# A nanobody against a helical site on a LYR protein

A binder at this site has to cover aromatic and aliphatic side chains while accommodating the charged and amide groups that lie among them. The surface is mostly helical and belongs to a Complex 1 LYR protein domain-containing protein from Rhabditina. Nothing here was measured, and structures and binding effects alike are computational predictions.

Target sequence: MSSAISRANWVTLYKNLQREAAKFPQYNYRAFFQRRIRDYFVKNRSVADPKQLEALYKEGQRNLEVIRRQATINSLYPHQKTAVEATLQH

Starting nanobody: QVQLQESGGGLVQTGGSLRLSCKASGRGFITIIDAWSRQAPGKQREFVASIFASSGSAYYSGSVKGRFTVSRDNAKETVYLQMNDLKPEDSAVYYCAALVILSGGGFFPLGDYWGRGTQVTVSS

Numbering is sequential along each chain and follows no antibody scheme. In the starting model, the nanobody's CDR3 lies against target helix residues including F33, Y40, N63 and V66. CDR1 and CDR2 meet the region around target Y29, and framework residues cover target I73. Each trial makes one swap in the incumbent, the best design so far.

## The CDR3 contact segment and CDR1

Trial 1 makes the swap P109->T in CDR3, and predicted affinity increases. The proline only grazes target E59 and N63, whereas threonine forms a hydrogen bond to E59. Giving that carboxylate a donor, which proline lacks, is the likely benefit, although binder S50 also gains a hydrogen bond to target Q26. T109 is carried forward.

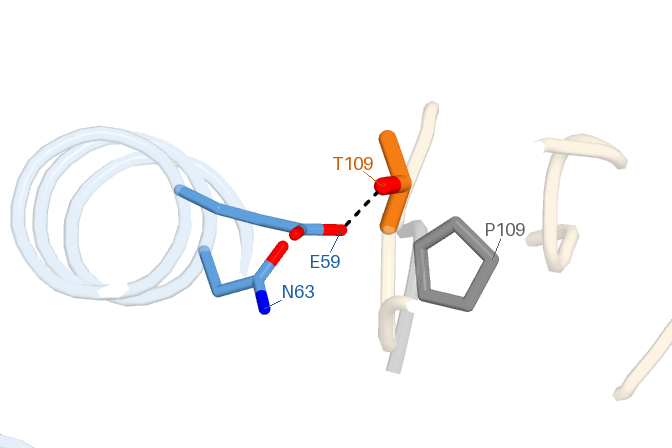
P109->T beside target E59 and N63, with the old side chain gray, the new one orange and target residues blue. Only one of the repeated predictions is pictured each time, with dashes for its possible hydrogen bonds; the text goes by what most predictions agree on, which may be fewer bonds.

In trial 2, L110->N in CDR3 is predicted to be severely damaging. Leucine rests against target F33, N63, V66 and I67, with a backbone hydrogen bond to N63. The asparagine variant cannot be placed reliably on the target, probably because a polar amide is a poor match for this largely hydrophobic pocket.

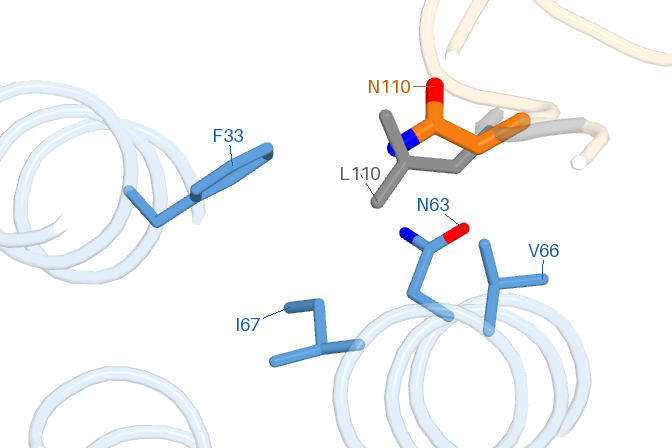
L110->N overlaid on the earlier design's pose, with target F33, N63, V66 and I67.

Trial 3 tests I30->S in CDR1, which is expected to enhance affinity greatly. Neither side chain keeps a steady contact with the target. Elsewhere, framework S37 and R45 come to lie against target I73, and binder S50 gains a hydrogen bond to target N74. The swap may change how the nanobody sits, but no direct contact explains the result. S30 joins the incumbent.

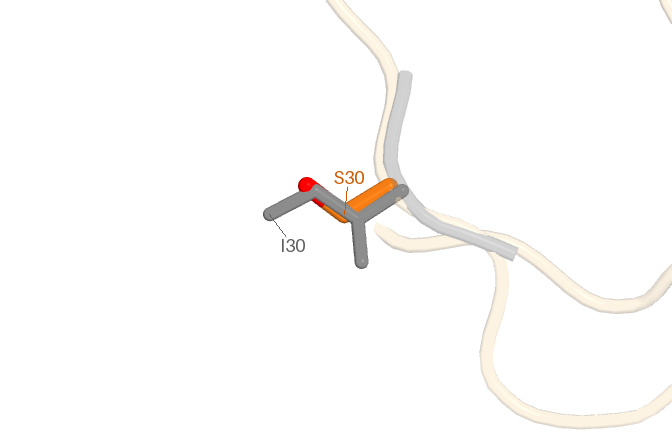
I30->S, with no target residue near enough to be drawn.

With G111->E in CDR3, trial 4, predicted affinity decreases sharply. Glycine makes only glancing contact with target V66, and the glutamate variant has no dependable binding geometry. A long, charged side chain may be hard to accommodate here, though the contacts do not establish why.

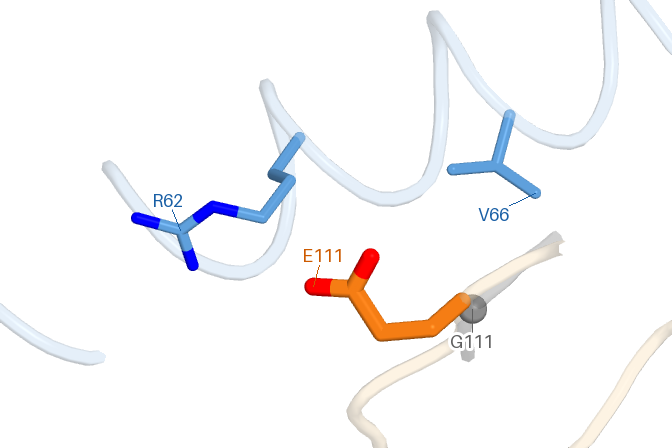
G111->E near target R62 and V66.

## CDR2 at the target's Q26 loop

Trial 5 introduces Y59->I in CDR2 and is expected to reduce affinity substantially. Isoleucine still touches target Q26, as tyrosine does. However, binder S37 and R45 lose target I73, and binder S50 no longer rests against target Y29. These losses suggest that the tyrosine helps seat the wider interface in a way that a shorter, branched side chain cannot.

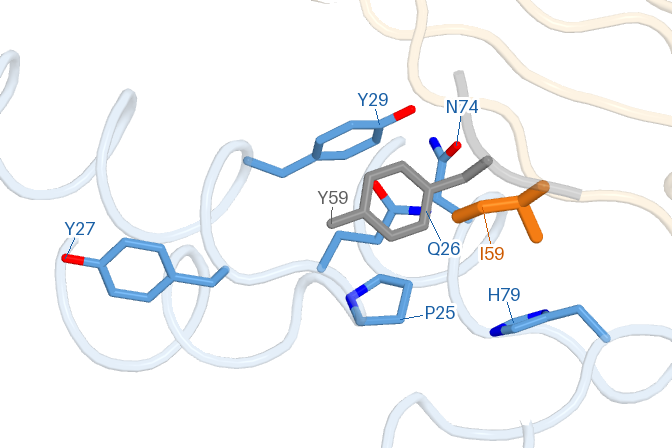
Y59->I among target residues including P25, Q26, Y27 and Y29.

## CDR3 along the target helices

The swap in trial 6, G111->N, is predicted to be tolerated, with essentially no change. Asparagine brushes target V66 just as glycine does. The position evidently has room for a side chain, but this one adds no interaction, and the incumbent keeps glycine.

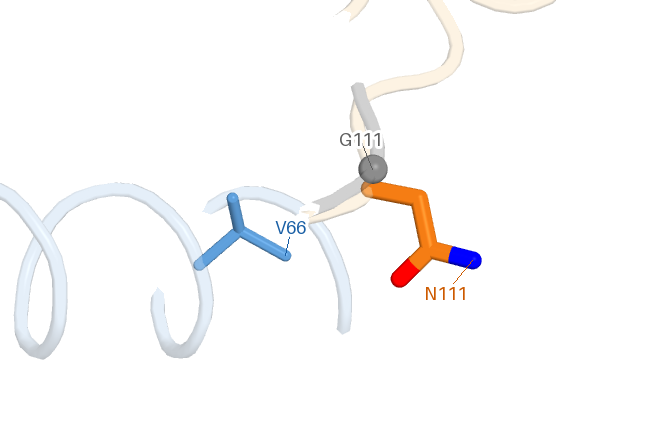
G111->N next to target V66.

Trial 7 makes F108->A in CDR3, and predicted affinity decreases steeply. In the incumbent, the phenyl ring lies against target R36 and Y40 while the backbone forms a hydrogen bond to target N63. With alanine, no convincing complex emerges. A methyl group cannot cover an arginine's flank and a tyrosine ring, so the phenylalanine probably serves as an anchor for the loop.

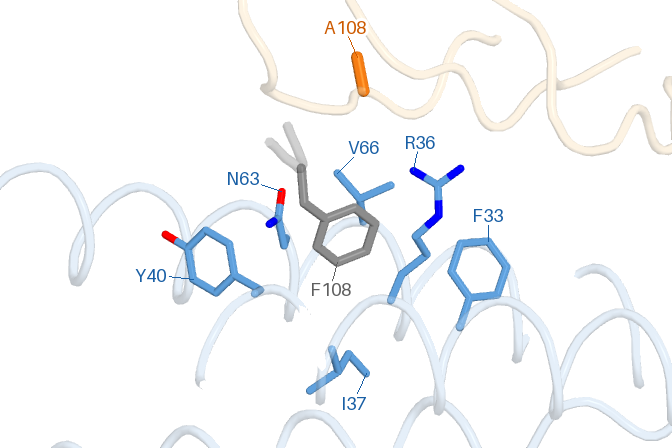
F108->A superimposed on the earlier design's pose, with target residues including R36, Y40 and N63.

I101->E, the CDR3 swap of trial 8, is predicted to be advantageous. Isoleucine scarcely reaches target F32 and R36, whereas glutamate forms a salt bridge with R36. The likely gain comes from trading an underused hydrophobic group for a complementary charge. The incumbent now carries E101 along with S30 and T109.

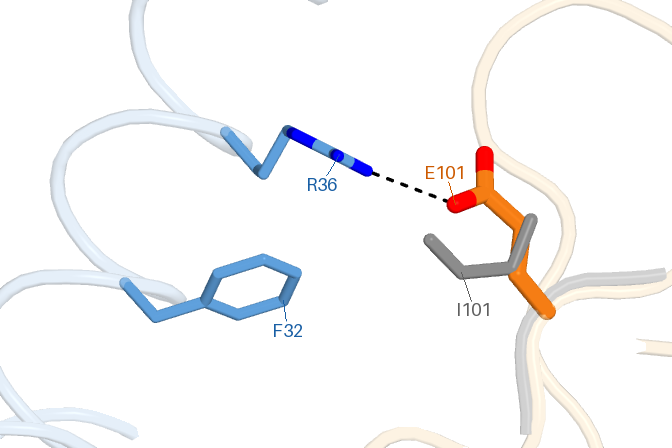
I101->E with target F32 and R36.

Trial 9 tests L110->G, which is expected to reduce affinity greatly. Leucine's contacts with target F33, N63, V66 and I67 disappear, as does its backbone hydrogen bond, and glycine merely skims target R62. Binder F108 picks up contacts with target L17, R36 and N63, while binder I32, L99 and F107 lose target F33, V66 and D39, respectively. Emptying the pocket and loosening the backbone appear to rearrange the loop.

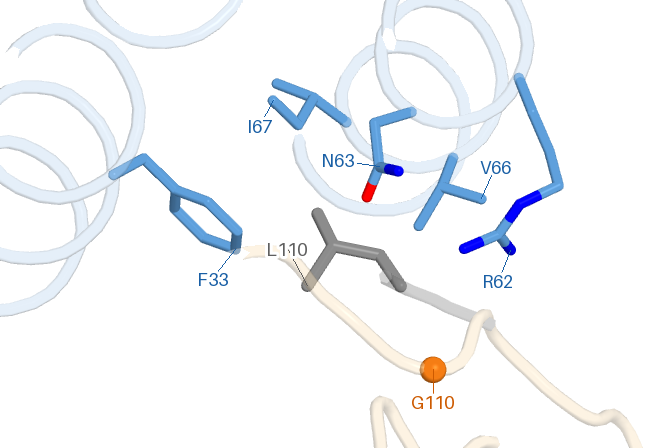
L110->G with target F33, R62, N63, V66 and I67.

## The Y29 patch and the V66 helix of the target

In trial 10, the swap is F52->A in CDR2, and predicted affinity decreases. Phenylalanine covers target N28, Y29 and F32, while alanine keeps only a faint contact with Y29. Lost aromatic packing is a plausible cause, although the penalty is smaller than for removing the ring of binder F108.

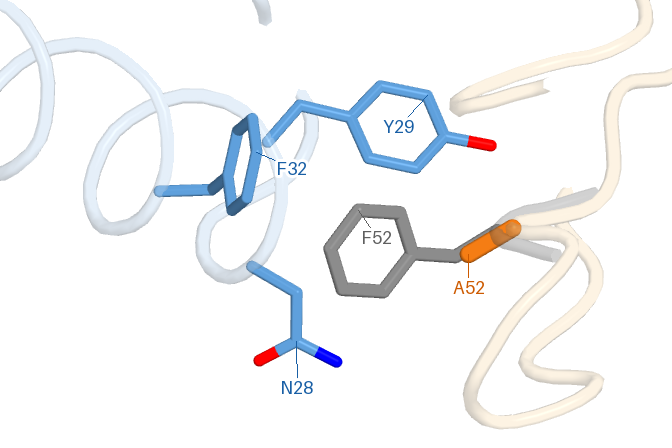
F52->A facing target N28, Y29 and F32.

Trial 11 makes L110->I, a swap predicted to be strongly damaging. Isoleucine retains the backbone hydrogen bond to target N63 and the packing against N63, V66 and I67, but it misses target F33. Because the two side chains are isomers, shape seems to matter as well as hydrophobicity. Leucine branches farther from the backbone, which may let it reach the aromatic ring.

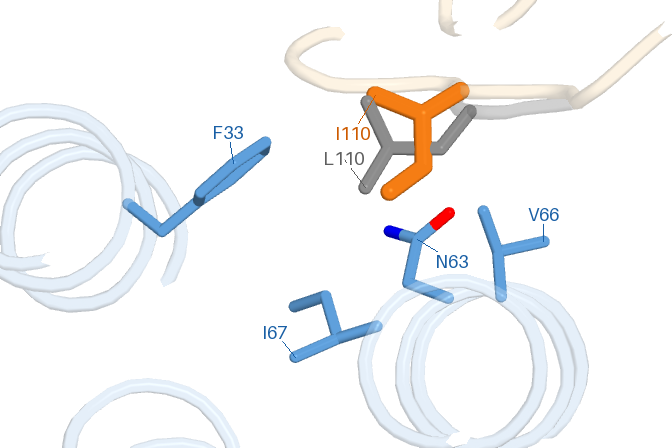
L110->I amid target F33, N63, V66 and I67.

Predicted affinity decreases sharply with D112->K, the CDR3 swap in trial 12. Aspartate forms a salt bridge with target R69 and a hydrogen bond to target Q70, and it lies against V66 and Q70. The lysine variant yields no trustworthy pose. Reversing the charge presumably replaces attraction to the arginine with repulsion.

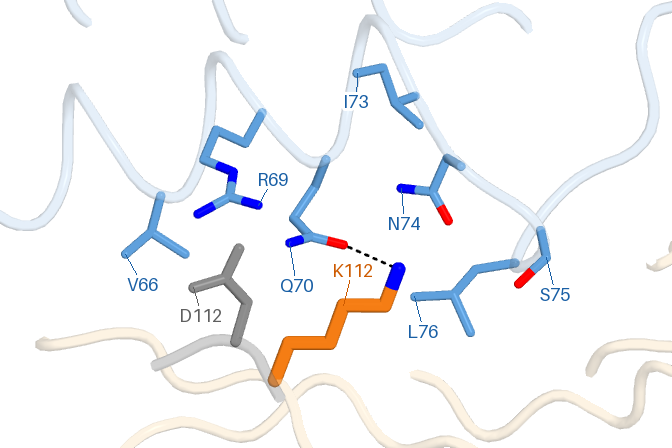
D112->K with target residues including V66, R69, Q70 and I73.

Trial 13 tests G111->A, and predicted affinity is about unchanged. Alanine, like glycine, makes marginal contact with target V66. Since asparagine is also tolerated, the earlier glutamate penalty more likely reflects length or charge than a need for glycine's flexibility. The incumbent stays as it is.

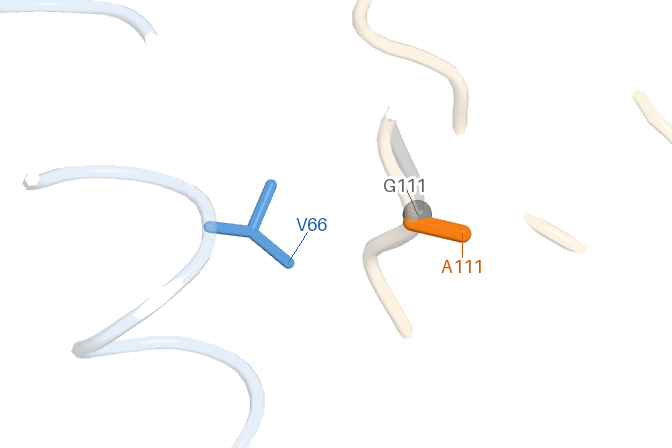
G111->A beside target V66.

In trial 14, I33->V in CDR1 is expected to reduce affinity substantially. Isoleucine spans target F24, Y29 and F33, but valine reaches only Y29. Binder F47 also loses target L76, and binder L99 loses target V66. The side chain is just one carbon smaller, which suggests that the fit against this aromatic cluster depends closely on reach.

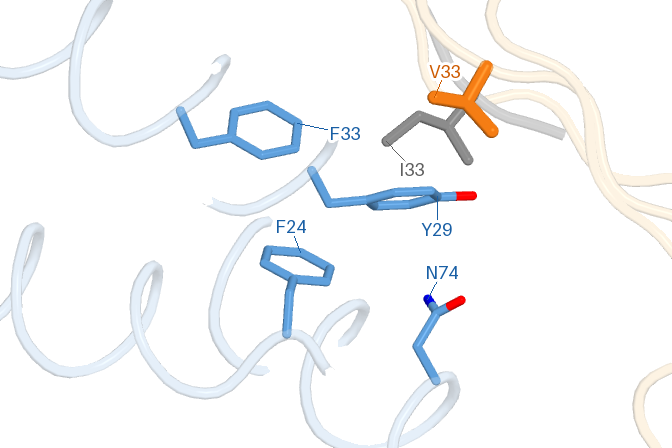
I33->V with target F24, Y29, F33 and N74.

Trial 15 introduces Y59->E, which is predicted to be highly damaging. In the present incumbent, tyrosine lies against target Q26 and Y29 and forms a hydrogen bond to target N28. Glutamate keeps only Q26, and binder F107 shifts from target D39 to N44. Together with the isoleucine result, this implies that touching Q26 is insufficient and that the ring, its hydroxyl or both are important.

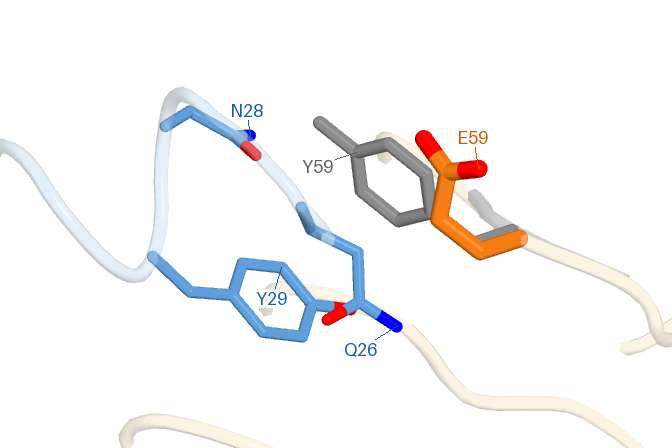
Y59->E beside target Q26, N28 and Y29.

With L110->A in trial 16, predicted affinity decreases greatly. Alanine preserves the backbone hydrogen bond to target N63, but of leucine's packing partners it retains only target V66. Binder F108 also loses target Y40. As with isoleucine, the backbone bond apparently cannot make up for an incompletely filled pocket.

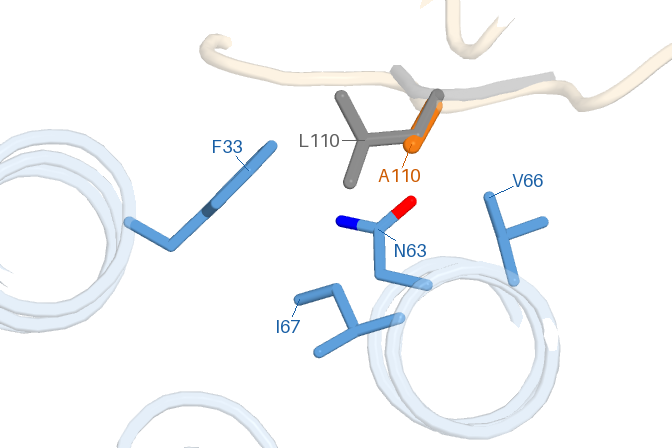
L110->A with target F33, N63, V66 and I67.

## The whole interface

The best design combines I30->S, I101->E and P109->T. Its predicted affinity is far higher than that of the starting nanobody, and its interface is modelled with confidence.

Final nanobody: QVQLQESGGGLVQTGGSLRLSCKASGRGFSTIIDAWSRQAPGKQREFVASIFASSGSAYYSGSVKGRFTVSRDNAKETVYLQMNDLKPEDSAVYYCAALVELSGGGFFTLGDYWGRGTQVTVSS

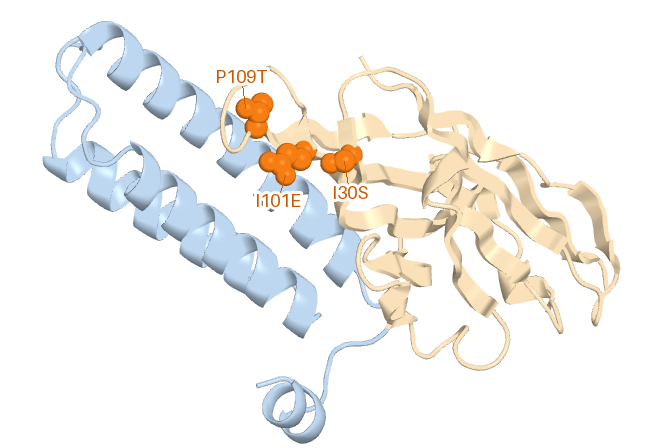
The final complex, with the target pale blue, the binder pale orange and side chains that differ from the start as orange spheres.

The predictions favor a closely fitted hydrophobic core around target F33. On the binder, this means leucine at 110 for the pocket that F33 forms with V66 and I67, phenylalanine at 108 against target R36 and Y40, and isoleucine at 33 across the target's aromatic cluster. In CDR2, they favor the rings of F52 and Y59 around target Y29. Framework contacts along target I73 to P78 extend the modelled interface, but no swap tests them directly.

Around that core, the predictions favor polar partners for the target's charges: aspartate at binder position 112 for R69, glutamate at 101 for R36 and threonine at 109 for E59. Serine is preferred to isoleucine at binder position 30, apparently for an indirect reason, while position 111 accepts glycine, alanine or asparagine about equally. The changes to avoid, all expected to reduce affinity, are shrinking or reshaping the core side chains, putting a polar amide at 110, removing the CDR2 rings, and placing lysine at 112 or glutamate at 111.